Designing a minibinder for a winged helix-turn-helix regulator

This site asks a binder to cover greasy side chains while accommodating the charged groups and exposed backbone around them. Burying nonpolar surface is generally favorable, but a polar group taken out of water needs a new partner. The target is a bacterial winged helix-turn-helix transcriptional regulator, and the binder is a helical protein of 76 residues.

Target sequence: MEQVCERIHARQLLNLLYRKPIVTASEVVEALDVSTPTANALIKDLLRLGILIELTGLQRGRLYSFDRYLRLFVS

Starting binder sequence: MLKKIVAELKNEIDELIKRPPTLEEIKEATRKLFSYRERARRLAEKDPEYRELYFEVLDAFNKLNGVLVEHQERNQ

The predicted pose of the binder on its target:
Amino acid sequence: MEQVCERIHARQLLNLLYRKPIVTASEVVEALDVSTPTANALIKDLLRLGILIELTGLQRGRLYSFDRYLRLFVS
Amino acid sequence: MLKKIVAELKNEIDELIKRPPTLEEIKEATRKLFSYRERARRLAEKDPEYRELYFEVLDAFNKLNGVLVEHQERNQ
């Protein structure tokens, strides 16, 4: 059950990232209607897989980018 | 200098939103954003006054991607 939910949420996050490639965790919470711990776990998974990168360690919040997608369009 | 260049690029992107752009226009704007993002990031690491500039560049990425998505939907 939890693995199925994780796959559904990961797909939802990827769908969001195609429309908004640079996001905060709170934007993921709002867009996917998930808890903050769930959003952070999803982001951590995509960071581990190299799908997302963290752009900043800024004080106001962290920004995560779907750079792999963005870079396809500059070739 | 970089602040002015970024402001001009943001205006360019706003114009692409108002009319259907070509794919090449979108690609060129994206290349500029990648270049300016890296320059702005390095400045912001050394000088907190450049943090707003870096955020402006990142906002521009999201804006430009909206233009790209609309272009893709229009040209399916």
């Amino acid at each position: 059950m939890e693995q199925v939910c994780e796959r559904i949420h990961a797909r939802q996050l990827l769908n969001l990232l195609y429309r908004k490639p640079i996001v905060t965790a709170s934007e993921v919470v709002e867009a996917l209607d998930v808890s903050t711990p769930t959003a952070n776990a999803l982001i951590k998974d995509l960071l581990r897989l190299g799908i997302l990168i963290e752009l900043t360690g800024l004080q106001r919040g962290r920004l995560y980018s779907f750079d792999r997608y963005l870079r396809l369009f500059v070739s | 200098m970089l602040k002015k260049i970024v402001a001009e690029l943001k205006n360019e992107i706003d114009e692409l939103i108002k009319r259907p752009p070509t794919l090449e226009e979108i690609k060129e704007a994206t290349r500029k954003l990648f270049s300016y993002r890296e320059r702005a990031r390095r400045l912001a690491e050394k000088d907190p006054e450049y943090r707003e500039l870096y955020f402006e560049v990142l906002d521009a990425f999201n804006k430009l991607n909206g233009v790209l998505v609309e272009h893709q939907e229009r040209n399916q």

All structures here are computer models, and all effects on binding are predicted from them rather than measured. Each trial edits the working design, meaning the best binder so far. Target residues are labelled as such, and all others belong to the binder. Because edits come in pairs, explanations of their separate effects are inferences.

Problem 1. How do Arg51Asn and Leu58Phe, both in helix 3, affect the starting design?

Solution. Predicted binding is reduced. Leu58 originally rests against target Ile22 and Leu55, while Arg51 only grazes target Leu58 and Gln59. The variant cannot be placed reliably, so its contacts are unknown, but a rigid ring may fit poorly in the leucine's space. The starting design stays.

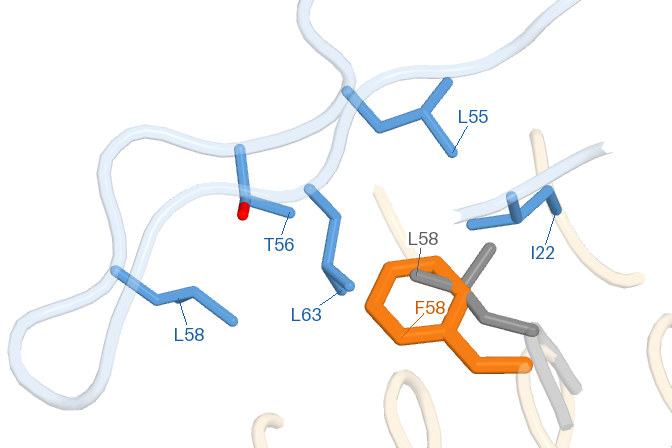
Leu58Phe is overlaid on the earlier pose near target Ile22, Leu55 and Leu63, with the old side chain gray, the new one orange and target residues blue. The close-ups each come from a single predicted structure, whose polar contacts are dashed; the text counts only contacts that most of the models share.

Problem 2. What follows from Arg41Val in helix 2 and Tyr54Arg in helix 3?

Solution. Predicted affinity falls sharply, and the pair is dropped. Tyr54 hydrogen-bonds to the backbone of target Leu55 before the edit, whereas Arg41 has no consistent partner. No dependable arrangement emerges afterward. Replacing the aromatic side chain beside the target's strand with a flexible, charged one is the likelier cause.

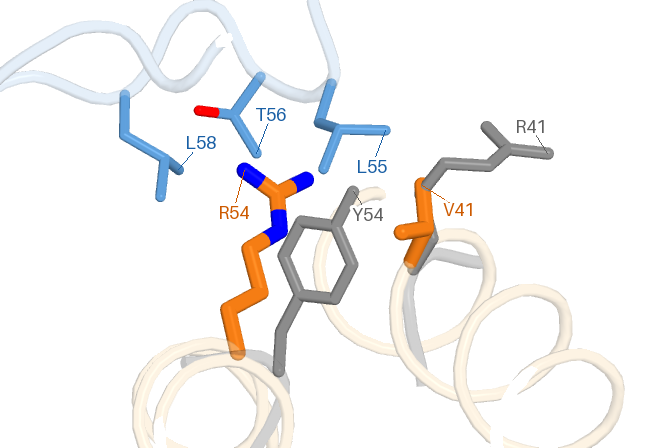
Tyr54Arg and Arg41Val are laid onto the earlier pose beside target Leu55, Thr56 and Leu58.

Problem 3. Do Arg37Gly in helix 2 and Tyr54Phe in helix 3 help or hurt?

Solution. They are predicted to destabilize the complex greatly. Glycine cannot make Arg37's salt bridge to target Asp67, and it tends to loosen helices. Phenylalanine lacks the hydroxyl that lets Tyr54 bond to the target backbone. Either loss could matter, and the variant, whose position is uncertain, is set aside.

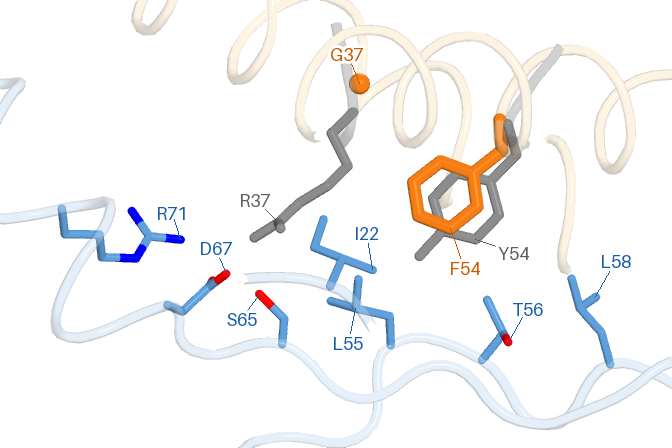
Arg37Gly and Tyr54Phe are superimposed on the earlier pose near target Leu55, Asp67 and Arg71.

Problem 4. What happens when Phe34Tyr and Phe61Tyr add hydroxyls to rings on helices 2 and 3?

Solution. The variant is far less likely to bind, by the model. Phe34 lies against target Leu70, Arg71 and Val74, and Phe61 against target Ile22 and Leu70. The tyrosine version finds no convincing fit, perhaps because its hydroxyls would be buried without partners. Both phenylalanines stay.

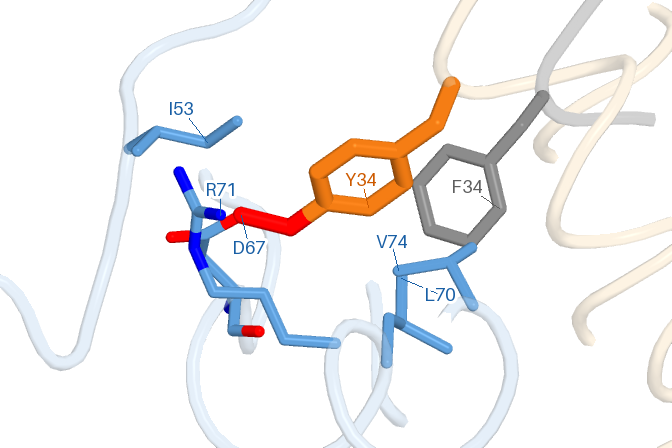
Phe34Tyr is shown among target Asp67, Leu70, Arg71 and Val74.

Problem 5. How does the design respond to Glu12Leu in helix 1 with Phe34Arg in helix 2?

Solution. Predicted binding is greatly reduced, and neither edit is kept. Glu12 makes no regular contact with the target, so suspicion falls on position 34, where a positive charge would face target Leu70, Val74 and the similarly charged Arg71. The new geometry is too uncertain to confirm this.

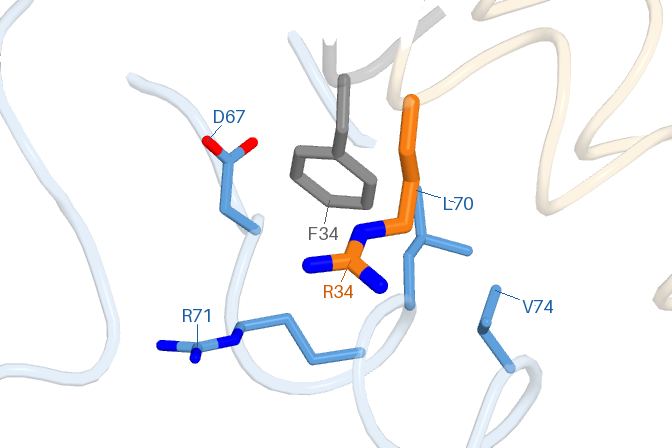
Phe34Arg appears with target Asp67, Leu70, Arg71 and Val74.

Problem 6. What is the effect of Leu58Ile and Gln72Lys, both in helix 3?

Solution. Predicted affinity rises sharply, and both edits enter the working design. Ile58 keeps the contact with target Ile22 but exchanges target Leu55 for target Leu63, which Phe55 releases. Along helix 2, Phe34 now meets target Asp67, Arg37 meets target Leu55, and Arg41 meets target Thr56. Gln72 only brushes target Tyr69, and Lys72 has no lasting partner. Moving the branch of side chain 58 nearer the backbone plausibly lets both helices settle better, though the pair shares the credit.

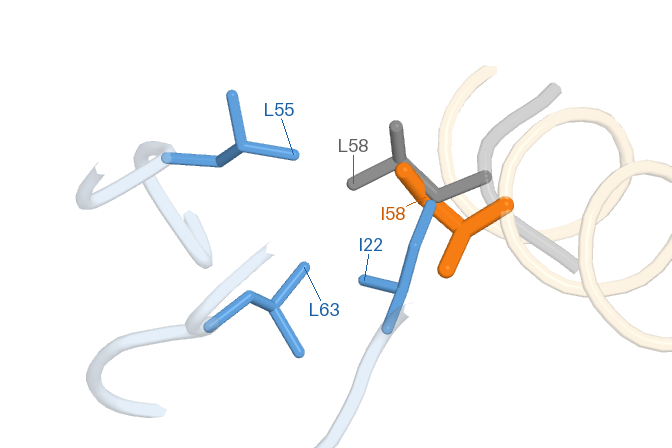
Leu58Ile is drawn beside target Ile22, Leu55 and Leu63.

Problem 7. Where do Leu23Met in helix 2 and Glu52Lys in helix 3 take the design?

Solution. The pair is predicted to destabilize the complex strongly. Met23 reaches target Phe73, which the leucine does not, but reversing the charge at position 52 breaks a salt bridge with target Arg60. Val69 also leaves target Arg19. These losses appear to outweigh the added packing, and the edits are discarded.

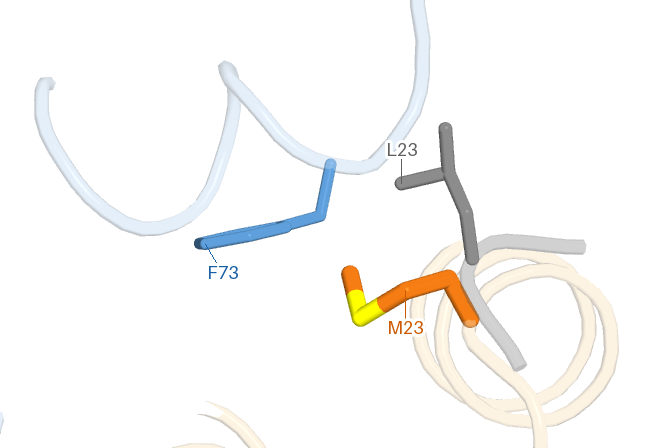
Leu23Met is shown next to target Phe73.

Problem 8. What comes of enlarging side chains with Thr30Phe in helix 2 and Gly66Gln in helix 3?

Solution. Predicted affinity falls, so the working design stands. Phe30 adds target Leu70 to the threonine's contacts with target Phe73 and Val74, while position 66 stays marginal, skimming target Lys20 instead of target Arg19. Helix 2 gains other contacts, but Asn65 loses its hydrogen bond to target Tyr69. The extra bulk may shift the binder at the expense of helix 3.

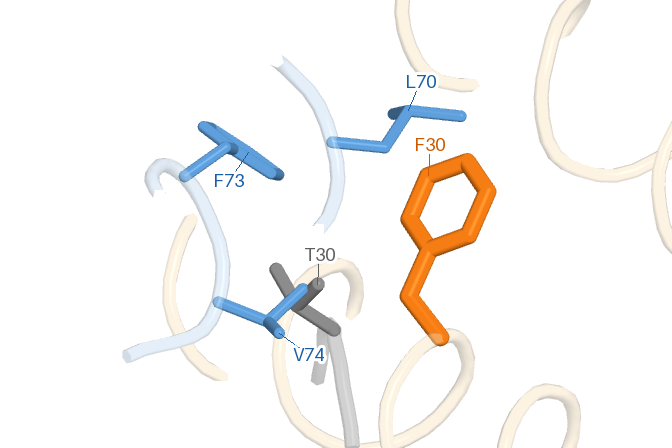
Thr30Phe is pictured with target Leu70, Phe73 and Val74.

Problem 9. How do the helix 3 edits Phe61Tyr and Glu73Phe fare?

Solution. By the model, binding becomes much less likely. One edit brings a hydroxyl toward nonpolar target Ile22 and Leu70, and the other removes the carboxylate that pairs with target Arg19. Either could explain why no reliable complex is found. Neither is carried forward.

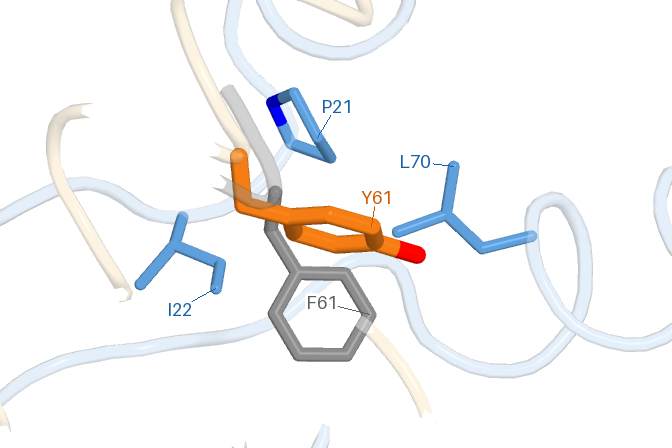
Phe61Tyr is seen near target Pro21, Ile22 and Leu70.

Problem 10. What do Arg31Lys in helix 2 and Val69Ile in helix 3 do?

Solution. Predicted binding is improved, and both edits join the working design. Lys31 leans on target Val74 as the arginine does, and Lys27 gains contact with the same residue. Ile69 only skims target Tyr18 and Arg19, whereas valine sits against the latter. Both edits preserve chemical character, and the contacts do not clearly explain the gain.

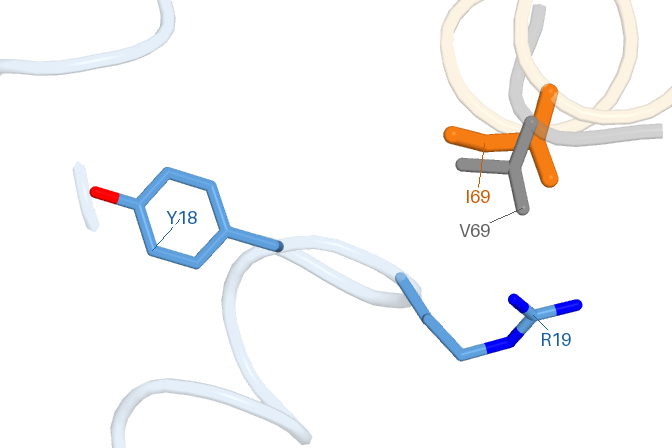
Val69Ile is drawn with target Tyr18 and Arg19.

Problem 11. What results from Phe34Asn and Arg37Met, a turn apart on helix 2?

Solution. Predicted affinity drops steeply, and the pair is rejected. In the working design, Phe34 covers target Asp67, Leu70 and Arg71, while Arg37 lies along target Leu55 and pairs with target Asp67. The variant has no trustworthy placement, probably because asparagine offers little nonpolar surface and methionine no charge.

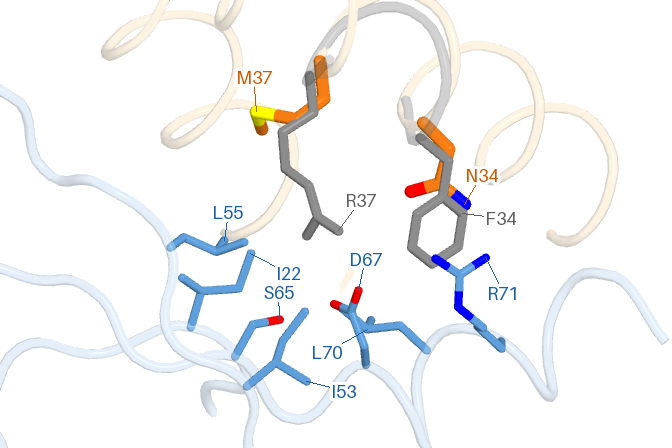
Arg37Met and Phe34Asn are overlaid on the earlier pose near target Leu55, Asp67, Leu70 and Arg71.

Problem 12. Does the prediction move with Lys31Glu in helix 2 and Leu68Phe in helix 3?

Solution. Yes, predicted binding is reduced. Position 31 still touches target Val74, and position 68 still touches target Phe73, but Glu73 loses its salt bridge with target Arg19. An altered fit at position 68 may displace the end of helix 3, although the charge reversal could also contribute. The edits are dropped.

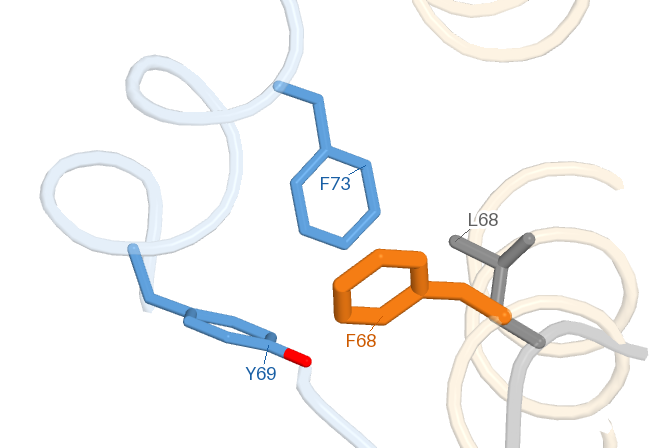
Leu68Phe appears beside target Tyr69 and Phe73.

Problem 13. What if Phe34Arg in helix 2 is combined with Leu68Phe in helix 3?

Solution. The model predicts a far less stable complex. Arg34 gives up the ring's contacts with target Asp67, Leu70 and Arg71 and rests on target Val74 instead. Arg37 loses its bridge to target Asp67, while Phe68 remains against target Phe73. The disruption seems centered on position 34, and neither edit is kept.

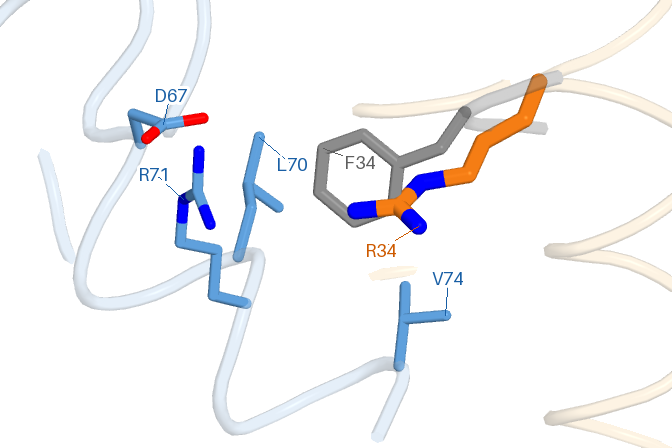
Phe34Arg is shown alongside target Asp67, Leu70, Arg71 and Val74.

Problem 14. How do Arg37Lys in helix 2 and Leu68Tyr in helix 3 compare with the working design?

Solution. The variant is much less likely to bind, by the model, and is set aside. Lys37 keeps the positive charge yet loses the salt bridge to target Asp67 and scarcely reaches target Leu55. Tyr68 retains contact with target Phe73. Arginine's longer reach and broad tip may matter as well as its charge, though the tyrosine could share the blame.

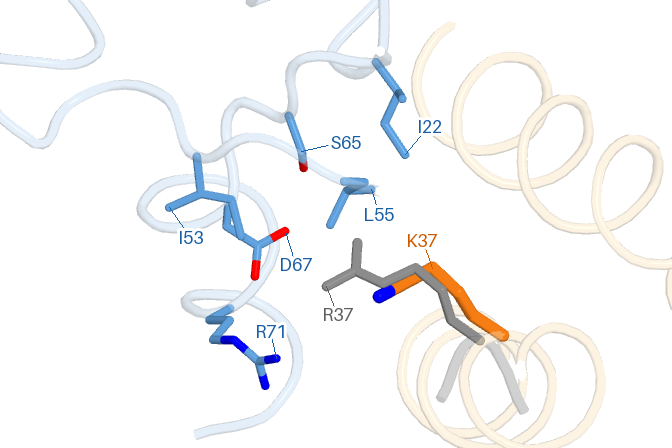
Arg37Lys is pictured near target Leu55, Ser65, Asp67 and Arg71.

Problem 15. What is the outcome of the adjacent helix 3 edits Leu68Ala and Ile69Met?

Solution. Predicted affinity falls, and the working design stays. Ala68 still meets target Phe73, though with less surface to offer. Met69 remains peripheral, grazing target Tyr18 and Tyr69. The bridge from Glu73 to target Arg19 disappears again, suggesting that this end of the helix is sensitive to smaller side chains as well as larger ones.

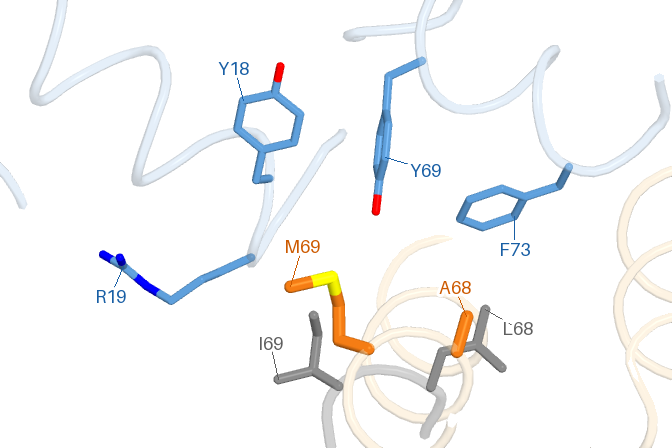
Ile69Met and Leu68Ala are drawn with target Tyr18, Arg19, Tyr69 and Phe73.

Problem 16. What changes with Lys27Asn in helix 2 and Ile58Met in helix 3?

Solution. Predicted binding is greatly reduced. Both positions keep their partners, with Asn27 adding a hydrogen bond to target Ser75 and Met58 adding contact with target Leu55. However, Arg41 leaves target Thr56, Ala44 leaves target Leu58, and Tyr54 moves its hydrogen bond from the backbone of target Thr56 to that of target Leu55. This partly resembles the starting interface, so methionine may undo the seating that isoleucine allows. Both edits are discarded.

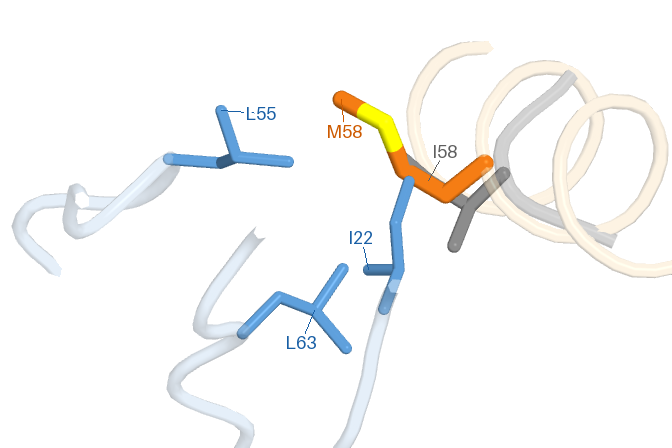
Ile58Met is seen among target Ile22, Leu55 and Leu63.

Problem 17. How does the design fare with Thr30His in helix 2 and Arg51Ile in helix 3?

Solution. Predicted binding is essentially unchanged, so the working design is retained. His30 stays on target Phe73 but loses target Val74. Ile51 keeps contact with target Leu58 and replaces a hydrogen bond to target Gln59 with packing. Phe34 picks up target Val74, so these positions may be tolerant, or gains and losses may cancel.

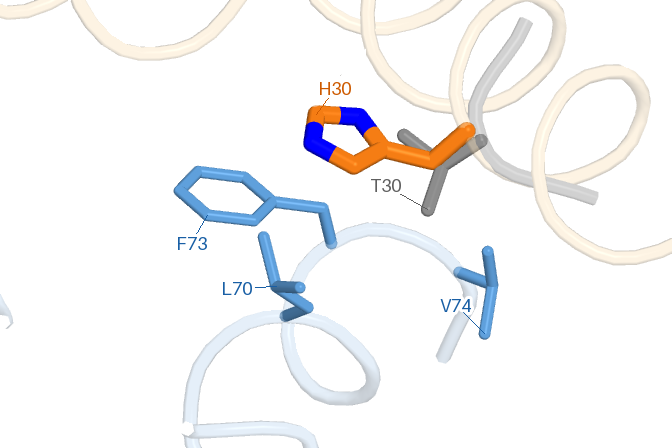
Thr30His appears near target Leu70, Phe73 and Val74.

Problem 18. What do Tyr54Leu and Glu73Lys, both in helix 3, bring?

Solution. They bring a large fall in predicted affinity and are not kept. Tyr54 lies against target Thr56 and Leu58 and bonds to the former's backbone, whereas Leu54 touches only target Leu63. Lys73 cannot pair with the positive target Arg19. Losing polar anchors at both ends of the helix's contact surface probably explains the result.

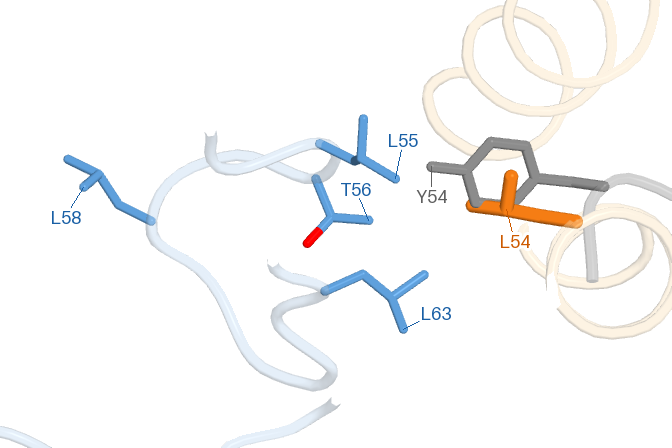
Tyr54Leu is shown with target Leu55, Thr56, Leu58 and Leu63.

Problem 19. What is predicted for Ile26Val and Phe34His in helix 2?

Solution. The edits are predicted to destabilize the complex severely and are rejected. Valine shortens a side chain that touches target Phe73, and histidine offers a smaller, more polar ring to target Asp67, Leu70 and Arg71. The new contacts cannot be assigned, but the result fits the other trials at position 34 in suggesting a need for a nonpolar ring.

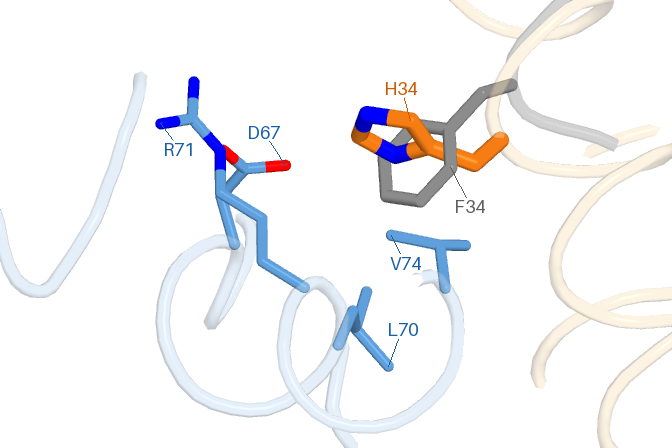
Phe34His is drawn beside target Asp67, Leu70, Arg71 and Val74.

The best design overall carries Arg31Lys, Leu58Ile, Val69Ile and Gln72Lys, and its predicted binding is greatly improved over the start, with a confidently modelled interface.

Final binder sequence: MLKKIVAELKNEIDELIKRPPTLEEIKEATKKLFSYRERARRLAEKDPEYRELYFEVIDAFNKLNGVLIEHKERNQ

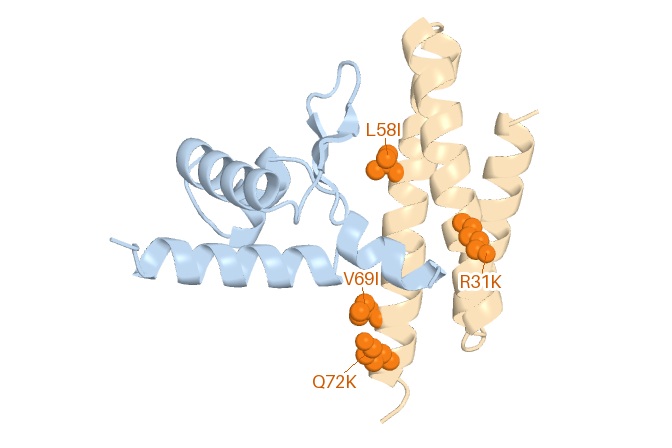
The whole final complex shows the target in pale blue and the binder in pale orange, with side chains that differ from the start as orange spheres.

The predictions favor a closely fitted nonpolar center on helices 2 and 3. Phenylalanines at positions 34 and 61 cover target Leu70, isoleucine at 58 meets target Ile22 and Leu63, and leucine at 68 meets target Phe73. Around this center they favor Arg37, Glu52 and Glu73, paired respectively with target Asp67, Arg60 and Arg19, and Tyr54 bonded to the target backbone. Asn62 and Asn65 also bond to that backbone, though no trial tests them.

With the caution that no edit is tested alone, the predictions argue against polar replacements for the central rings, aromatic or very small residues at 68, phenylalanine or methionine at 58, and removal or reversal of the paired charges. They favor preserving the fit of both helices over adding local contacts at the cost of existing ones.